Q: What are the two sequences?

A: The target is XoxI protein from Peribacillus: MKLKRSLFITALGLSILGSATGASAAETEGLVNSQETSFTQEPDGTGSTILAKNKVRMSLSTYNPILSTNYAVAKSSSDKIQEYIYARAKTFNGDGSLIKTKSARSTKTDYIGVKTLNNSVYFRNDFAIGTHTFKLKGYKTVNGQTKAYW

The starting design is a 92-residue minibinder: SSLSRAELIQIILKKIYESPADALAMIIRLLYEKIKKEDHEINPKSLRFEVRRFLAKLLQRVDNPEERKRIRELLKSVDSVDFEEELREFAQ

Predicted starting complex, target first:
């Protein structure tokens, strides 16, 4: 099939591209699904000091931006600075086959995030799984999973 | 100064209703220019992939059954587009 072109279509395409390349315009665009959960990170009782409970948060969000690749973002955050903090997002086809995995880890911080692509053309029922870890001296380790769909 | 994503979607949906062939040409040109600006490799296979993906994303955003039907029909017609000819015309 050979497609006709017009000057209007060309001009519109150039105008749309100008706006689409703006980074700030696309930051929240395309959010589809989000899961956020909170957990208490309990002291492990090994020190002589009575420690306060800590709150940790795990989130996973899926995005379907109109002009770019689908992606998932896994985030791990904590009220207290962690000695080790970890986030991983895996993206899957709806049939459960793996598309992509990315992880991030850090020390001496209270947050980390990772962005993992879903480059499927047919992404119906595709999903992501987040994996989160929080380690702090004097506290029990917290591990958890999150899940979100396209 | 710039089009919102919602405005872009409505323009494309209106064009799909008025003239599916013009809508498809507009979508192909839009994605060609985007890929070119990003300095990515452009060939008939990659451009066809991007057009199909865009239409699939558009379909996920649309709830109206008649609009969804038209988008699905447009997705089918992508298979019959001569992307080599389209790319030659863009190079002019």
């Amino acid at each position: 099939m050979k497609l006709k072109r017009s000057l209007f279509i060309t001009a519109l395409g150039l105008s749309i591209l100008g706006s689409a390349t703006g980074a700030s315009a696309a930051e929240t665009e395309g959010l589809v699904n989000s899961q956020e959960t909170s957990f208490t990170q309990e002291p492990d009782g090994t020190g002589s000091t009575i420690l306060a409970k800590n709150k940790v948060r795990m989130s996973l969000s899926t995005y379907n931006p109109i002009l770019s690749t689908n992606y998932a973002v896994a985030k791990s955050s904590s009220d207290k600075i962690q000695e080790y903090i970890y986030a991983r997002a895996k993206t899957f086809n709806g049939d459960g086959s793996l598309i992509k995995t990315k992880s991030a880890r850090s020390t001496k911080t209270d947050y980390i995030g990772v962005k993992t692509l879903n480059n499927s053309v047919y992404f119906r029922n595709d999903f992501a799984i987040g994996t989160h870890t929080f380690k702090l001296k004097g506290y029990k380790t917290v591990n958890g999973q999150t899940k979100a769909y396209w | 100064s710039s089009l919102s994503r919602a405005e872009l979607i409505q323009i494309i949906l209106k064009k799909i209703y008025e003239s599916p062939a013009d809508a498809l040409a507009m979508i192909i040109r839009l994605l060609y220019e985007k890929i070119k600006k990003e300095d990515h490799e452009i060939n008939p296979k990659s451009l066809r992939f991007e057009v199909r993906r865009f239409l699939a994303k558009l379909l996920q955003r649309v709830d109206n059954p008649e609009e969804r039907k038209r988008i699905r029909e447009l997705l089918k017609s992508v298979d019959s587009v001569d992307f080599e000819e389209e790319l030659r015309e863009f190079a002019q």

Q: Where do they meet?

A: The binder lies against the target's N-terminal segment, including a hydrophobic helix, and its loops at Asn64–Asn70 and Val121–Phe123. All structures and binding outcomes here are computed predictions, not measurements.

Q: What happens with R29E and F49N together? Binder Arg29 sits near the like-charged target Arg5, and binder Phe49 rests on target Val121.

A: The modelled interaction gets stronger, and this mutant becomes the current lead. Glu29 contacts target Ile9, while Asn49 still meets Val121. Relieving charge repulsion may help, but neither mutation is tested alone.

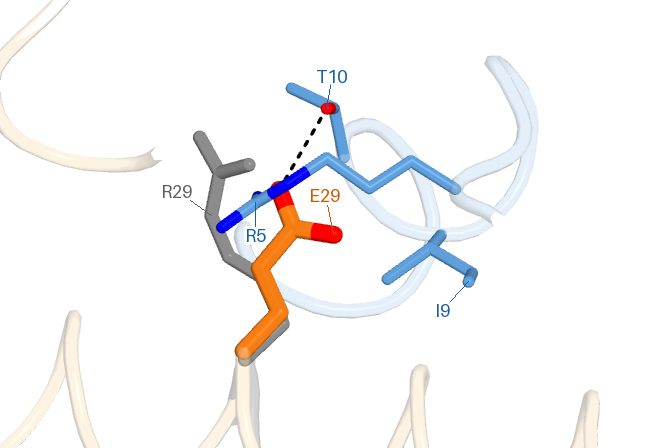
R29E beside target Arg5, Ile9 and Thr10, with the old side chain gray, the new one orange and target residues blue. Only one of the repeated predictions is pictured each time, with dashes for its possible hydrogen bonds; the text follows the consensus of the predictions, so the two can differ.

Q: And R5V, L8I, L30V and K34V? In helix 1, binder Arg5 pairs with target Glu29 and touches Ile66, while Leu8 meets target Ile16 and Leu67. In helix 2, Leu30 grazes target Leu67, and Lys34 contacts target Leu17 and Leu67.

A: The modelled interaction becomes much stronger, so all four carry forward. Val5 keeps both neighbours without the salt bridge, Ile8 keeps Leu67, and Val30 and Val34 meet target Gly13 and Ser68 respectively. Compact nonpolar side chains may suit this greasy surface, though the credit is shared.

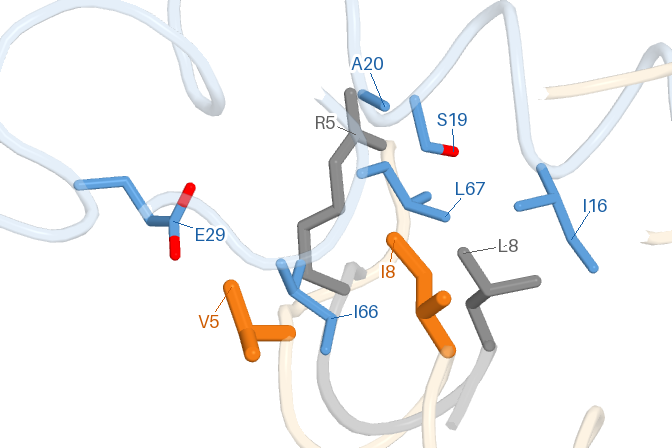
R5V and L8I near target Ile16, Glu29, Ile66 and Leu67.

Q: What about A21Y with R61L? Binder Ala21, in helix 2, brushes target Leu3. Arg61, in helix 3, hydrogen-bonds to the target's Asn64 backbone and lies against Ile66.

A: This pair greatly weakens the modelled interaction and is dropped. Tyr21 reaches target Met1. Leu61 still touches Ile66 but cannot make the side-chain hydrogen bond, a plausible cost, although the tyrosine could also be responsible.

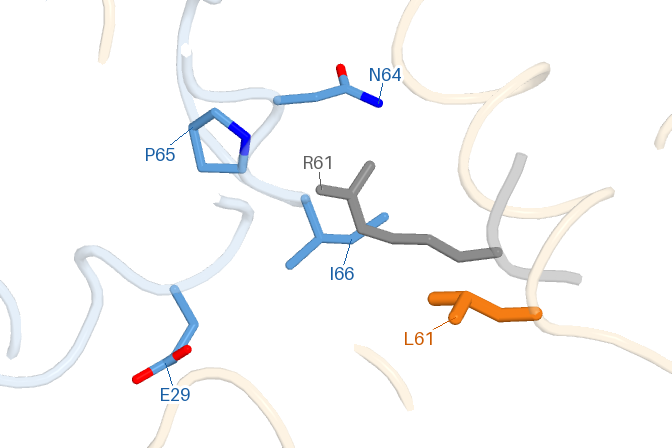
R61L beside target Asn64, Pro65 and Ile66.

Q: Binder Leu58, in helix 3, only skims target Ile66. What does L58D do?

A: The modelled interaction is far weaker, with no reliable placement of the binder. Leucine may support the binder's own core, where a charged aspartate would fit poorly. The current lead stays.

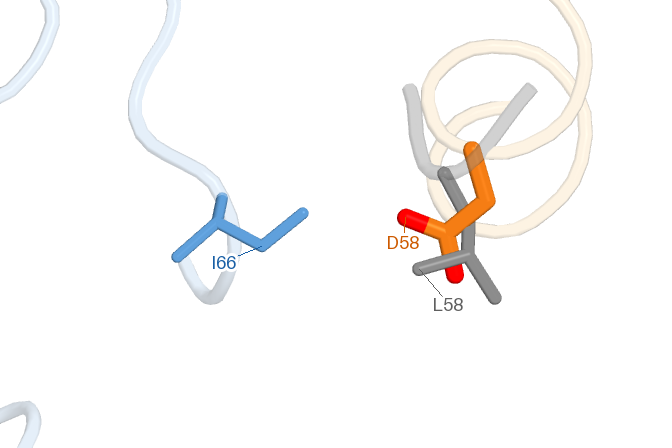
L58D overlaid on the current lead's pose, near target Ile66.

Q: And K57E? Binder Lys57, on the same helix, lies along target Asn64, Pro65 and Ile66, hydrogen-bonding to Asn70 and the backbones of Pro65 and Ser68.

A: It makes the modelled interaction much weaker and is discarded. No dependable pose emerges. Lysine can donate hydrogen bonds to the loop's oxygens, whereas the shorter, negative glutamate would probably repel them.

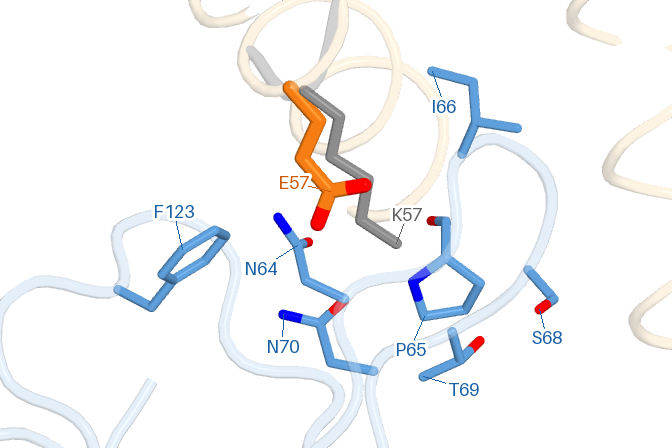
K57E overlaid on the current lead's pose, beside target Asn64, Pro65, Ser68 and Asn70.

Q: How does K15T fare? Binder Lys15, in helix 1, leans on target Ile9.

A: The modelled interaction weakens, so lysine stays. Thr15 just reaches target Leu12, and binder Ala25 loses target Leu3 and Arg5. Threonine is less comfortable in helices, which might disturb the fit.

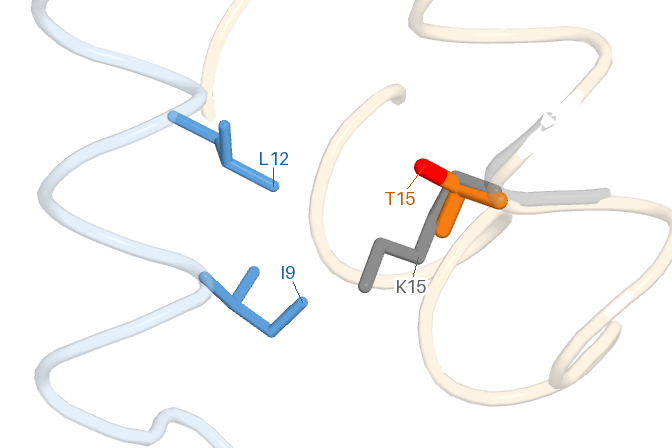
K15T near target Ile9 and Leu12.

Q: What of I9L? Binder Ile9, also in helix 1, has no consistent target contact.

A: A weaker modelled interaction results, leaving the current lead in place. Leu9 reaches target Ile66, but binder Leu3 loses target Ser19 and binder Val5 loses target Glu29. The new contact may come at its neighbours' expense.

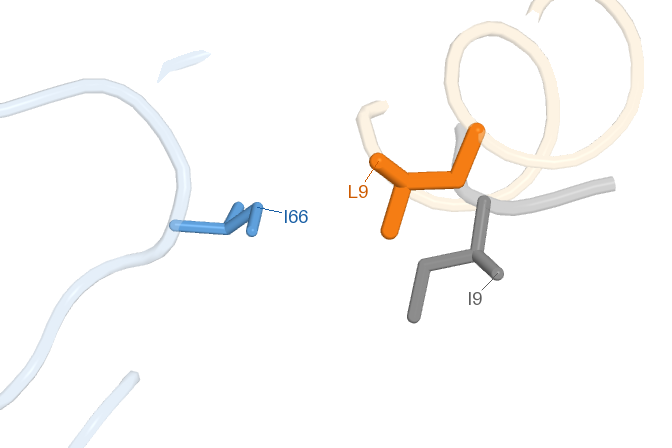
I9L beside target Ile66.

Q: Binder Val30 sits against target Gly13. What happens with V30P?

A: The modelled interaction gets far weaker, and valine is kept. Pro30 touches target Gly13, Leu14 and Leu17, but proline lacks the backbone NH that a helix needs. It probably distorts helix 2 despite the added contacts.

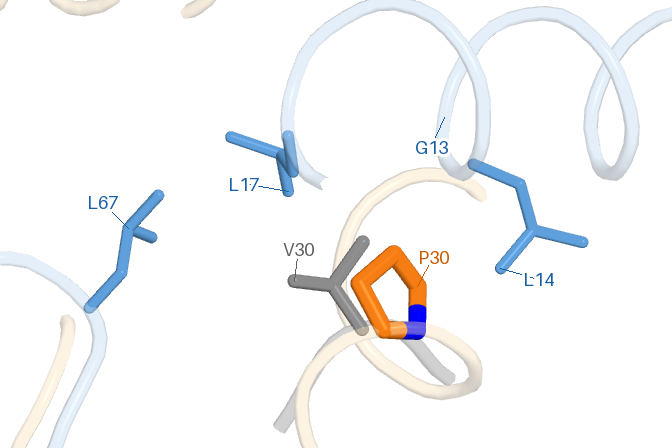
V30P near target Gly13, Leu14, Leu17 and Leu67.

Q: What if R52K accompanies K57E? Binder Arg52, in helix 3, contacts target Val121, and Lys57 holds the target loop around Pro65.

A: The modelled interaction is again much weaker, with no trustworthy pose, so neither is kept. K57E does this alone, leaving the effect of R52K unknown.

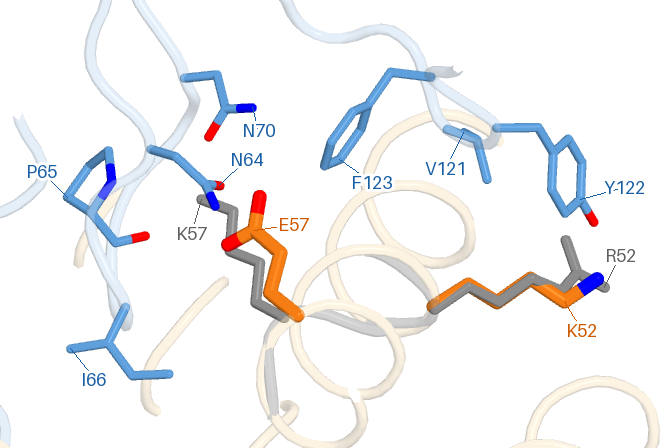
R52K and K57E overlaid on the current lead's pose, near target Pro65, Asn70 and Val121.

Q: How about S2K, I9S, I12V and D82G? Binder Ser2, near the chain's start, grazes target Ser19. In helix 1, Ile9 has no regular partner and Ile12 brushes target Ile16. Asp82, in a loop, forms a backbone hydrogen bond with target Met1.

A: Together they weaken the modelled interaction and are set aside. Lys2 and Ser9 lightly touch target Ser19 and Ile66 respectively, while Val12 and Gly82 lose their contacts. Smaller side chains and a looser loop could both contribute.

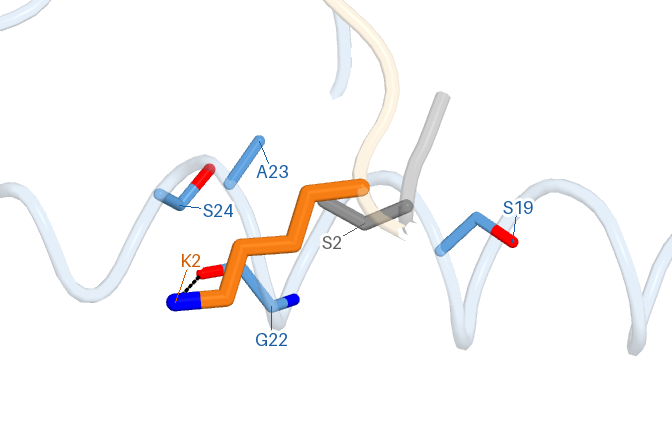
S2K near target Ser19, Gly22, Ala23 and Ser24.

Q: And A21E, where the binder's alanine brushes target Leu3?

A: The modelled interaction gets weaker, so alanine remains. Glu21 makes the same faint contact, while binder Val5 slips from target Glu29 and Ile66, as in the mutant containing A21Y. A small residue may fit best here.

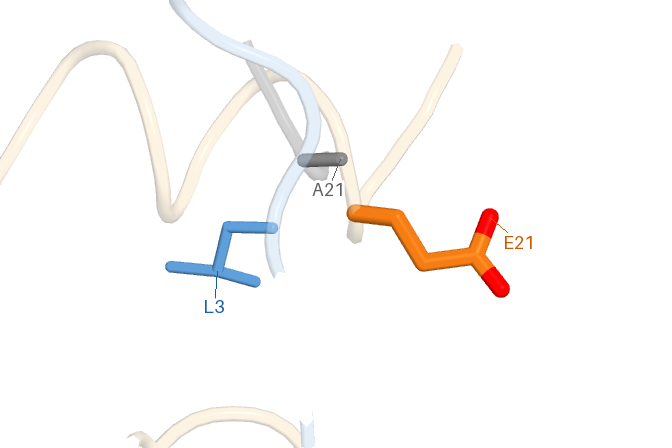
A21E beside target Leu3.

Q: What does K15E do to the binder lysine resting on target Ile9?

A: It leaves the modelled interaction about the same and is not adopted. Glu15 has no lasting contact, and the pose shifts. The Ile9 contact therefore seems dispensable, and losing it cannot by itself explain K15T.

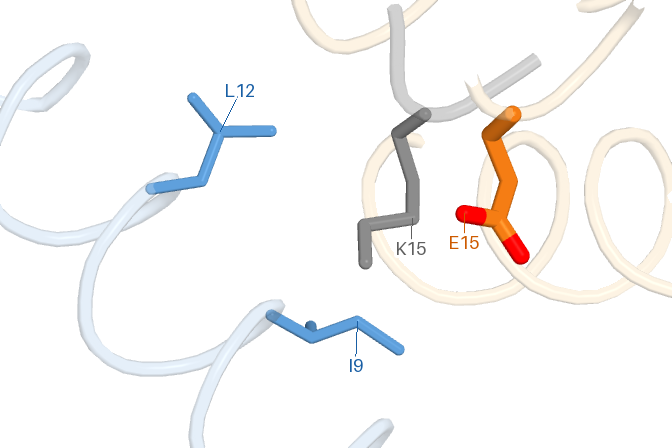
K15E near target Ile9 and Leu12.

Q: And E86K? Binder Glu86, in helix 5, touches target Leu3 and forms a salt bridge with target Arg5.

A: The modelled interaction comes out weaker, and glutamate stays. Lys86 keeps neither contact, probably because a positive charge is unwelcome beside Arg5.

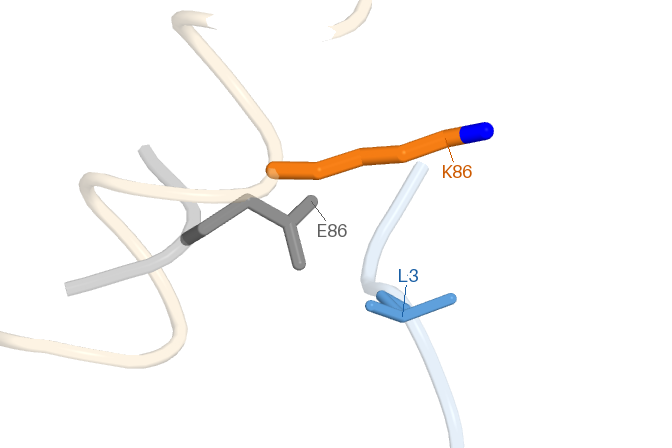
E86K near target Leu3, with the current lead overlaid on the mutant's pose.

Q: Binder Glu50, in helix 3, hydrogen-bonds to target Thr69. What follows from E50S?

A: The modelled interaction strengthens, making this the current lead. Ser50 has no steady partner, but binder Arg53 gains target Val121, and binder Leu3 moves onto target Ser15 and Ile16. Removing glutamate may free Arg53, though the contacts do not establish the cause.

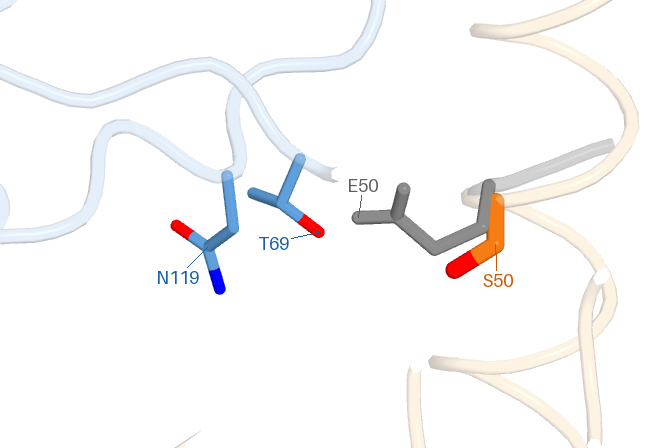
E50S near target Thr69 and Asn119.

Q: What about L31K? Binder Leu31, in helix 2, skims target Leu67.

A: The modelled interaction is essentially unchanged, so leucine is retained. Lys31 hydrogen-bonds to the Leu67 backbone, a gain perhaps offset by replacing a nonpolar side chain with a charged one.

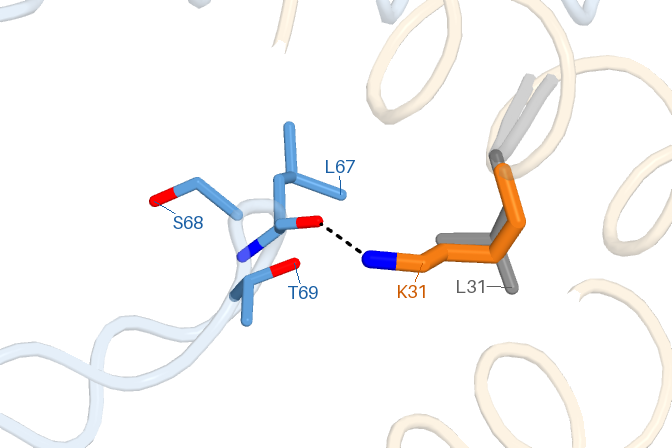
L31K beside target Leu67, Ser68 and Thr69.

Q: And A56F? Binder Ala56, in helix 3, just reaches target Val121.

A: The modelled interaction gets stronger, and the mutation is kept. Phe56 settles against target Tyr122 and Phe123, probably covering aromatic surface that alanine is too short to reach.

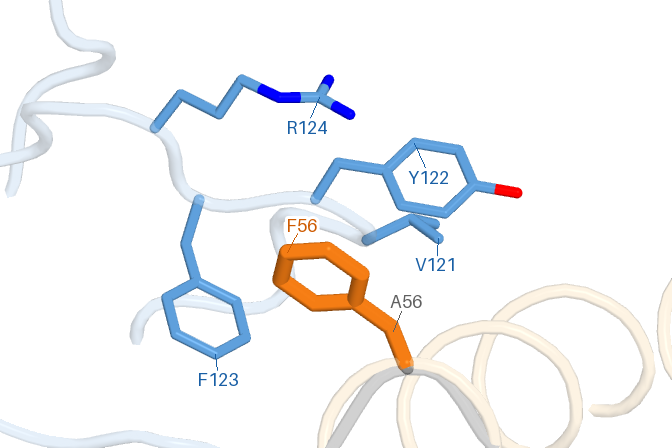
A56F beside target Val121, Tyr122, Phe123 and Arg124.

Q: Which design is best overall?

A: The one carrying R5V, L8I, R29E, L30V, K34V, F49N, E50S and A56F. Its modelled interaction is much stronger than the starting design's, and its interface is confidently predicted.

Its sequence is: SSLSVAEIIQIILKKIYESPADALAMIIEVLYEVIKKEDHEINPKSLRNSVRRFLFKLLQRVDNPEERKRIRELLKSVDSVDFEEELREFAQ

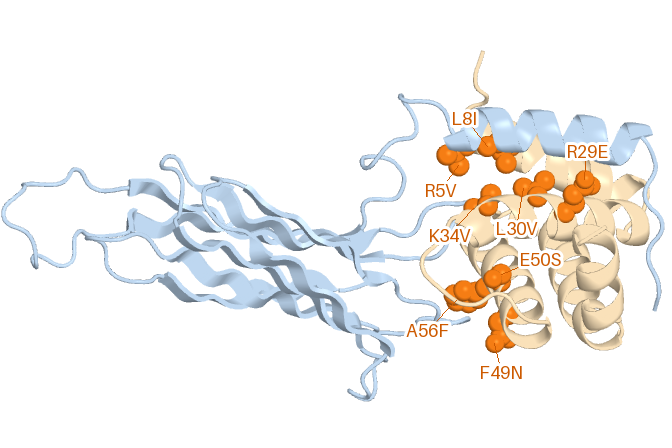
The final complex, with the target pale blue, the binder pale orange and side chains that differ from the start as orange spheres.

Q: What does this target want from a binder?

A: The predictions favor compact nonpolar residues at binder positions 5, 8, 30 and 34, supported as a group, against the target's hydrophobic helix and Ile66–Leu67 patch. They favor acidic Glu29 and Glu86 facing target Arg5. On binder helix 3, they favor Lys57, and possibly Arg61, donating hydrogen bonds to the target's Asn64–Asn70 loop, with a small serine at 50 and an aromatic ring at 56 against target Tyr122 and Phe123.

They also favor keeping binder Ile9 and Ala21, and avoiding acids at 57 and 58, lysine at 86, threonine at 15 and proline at 30.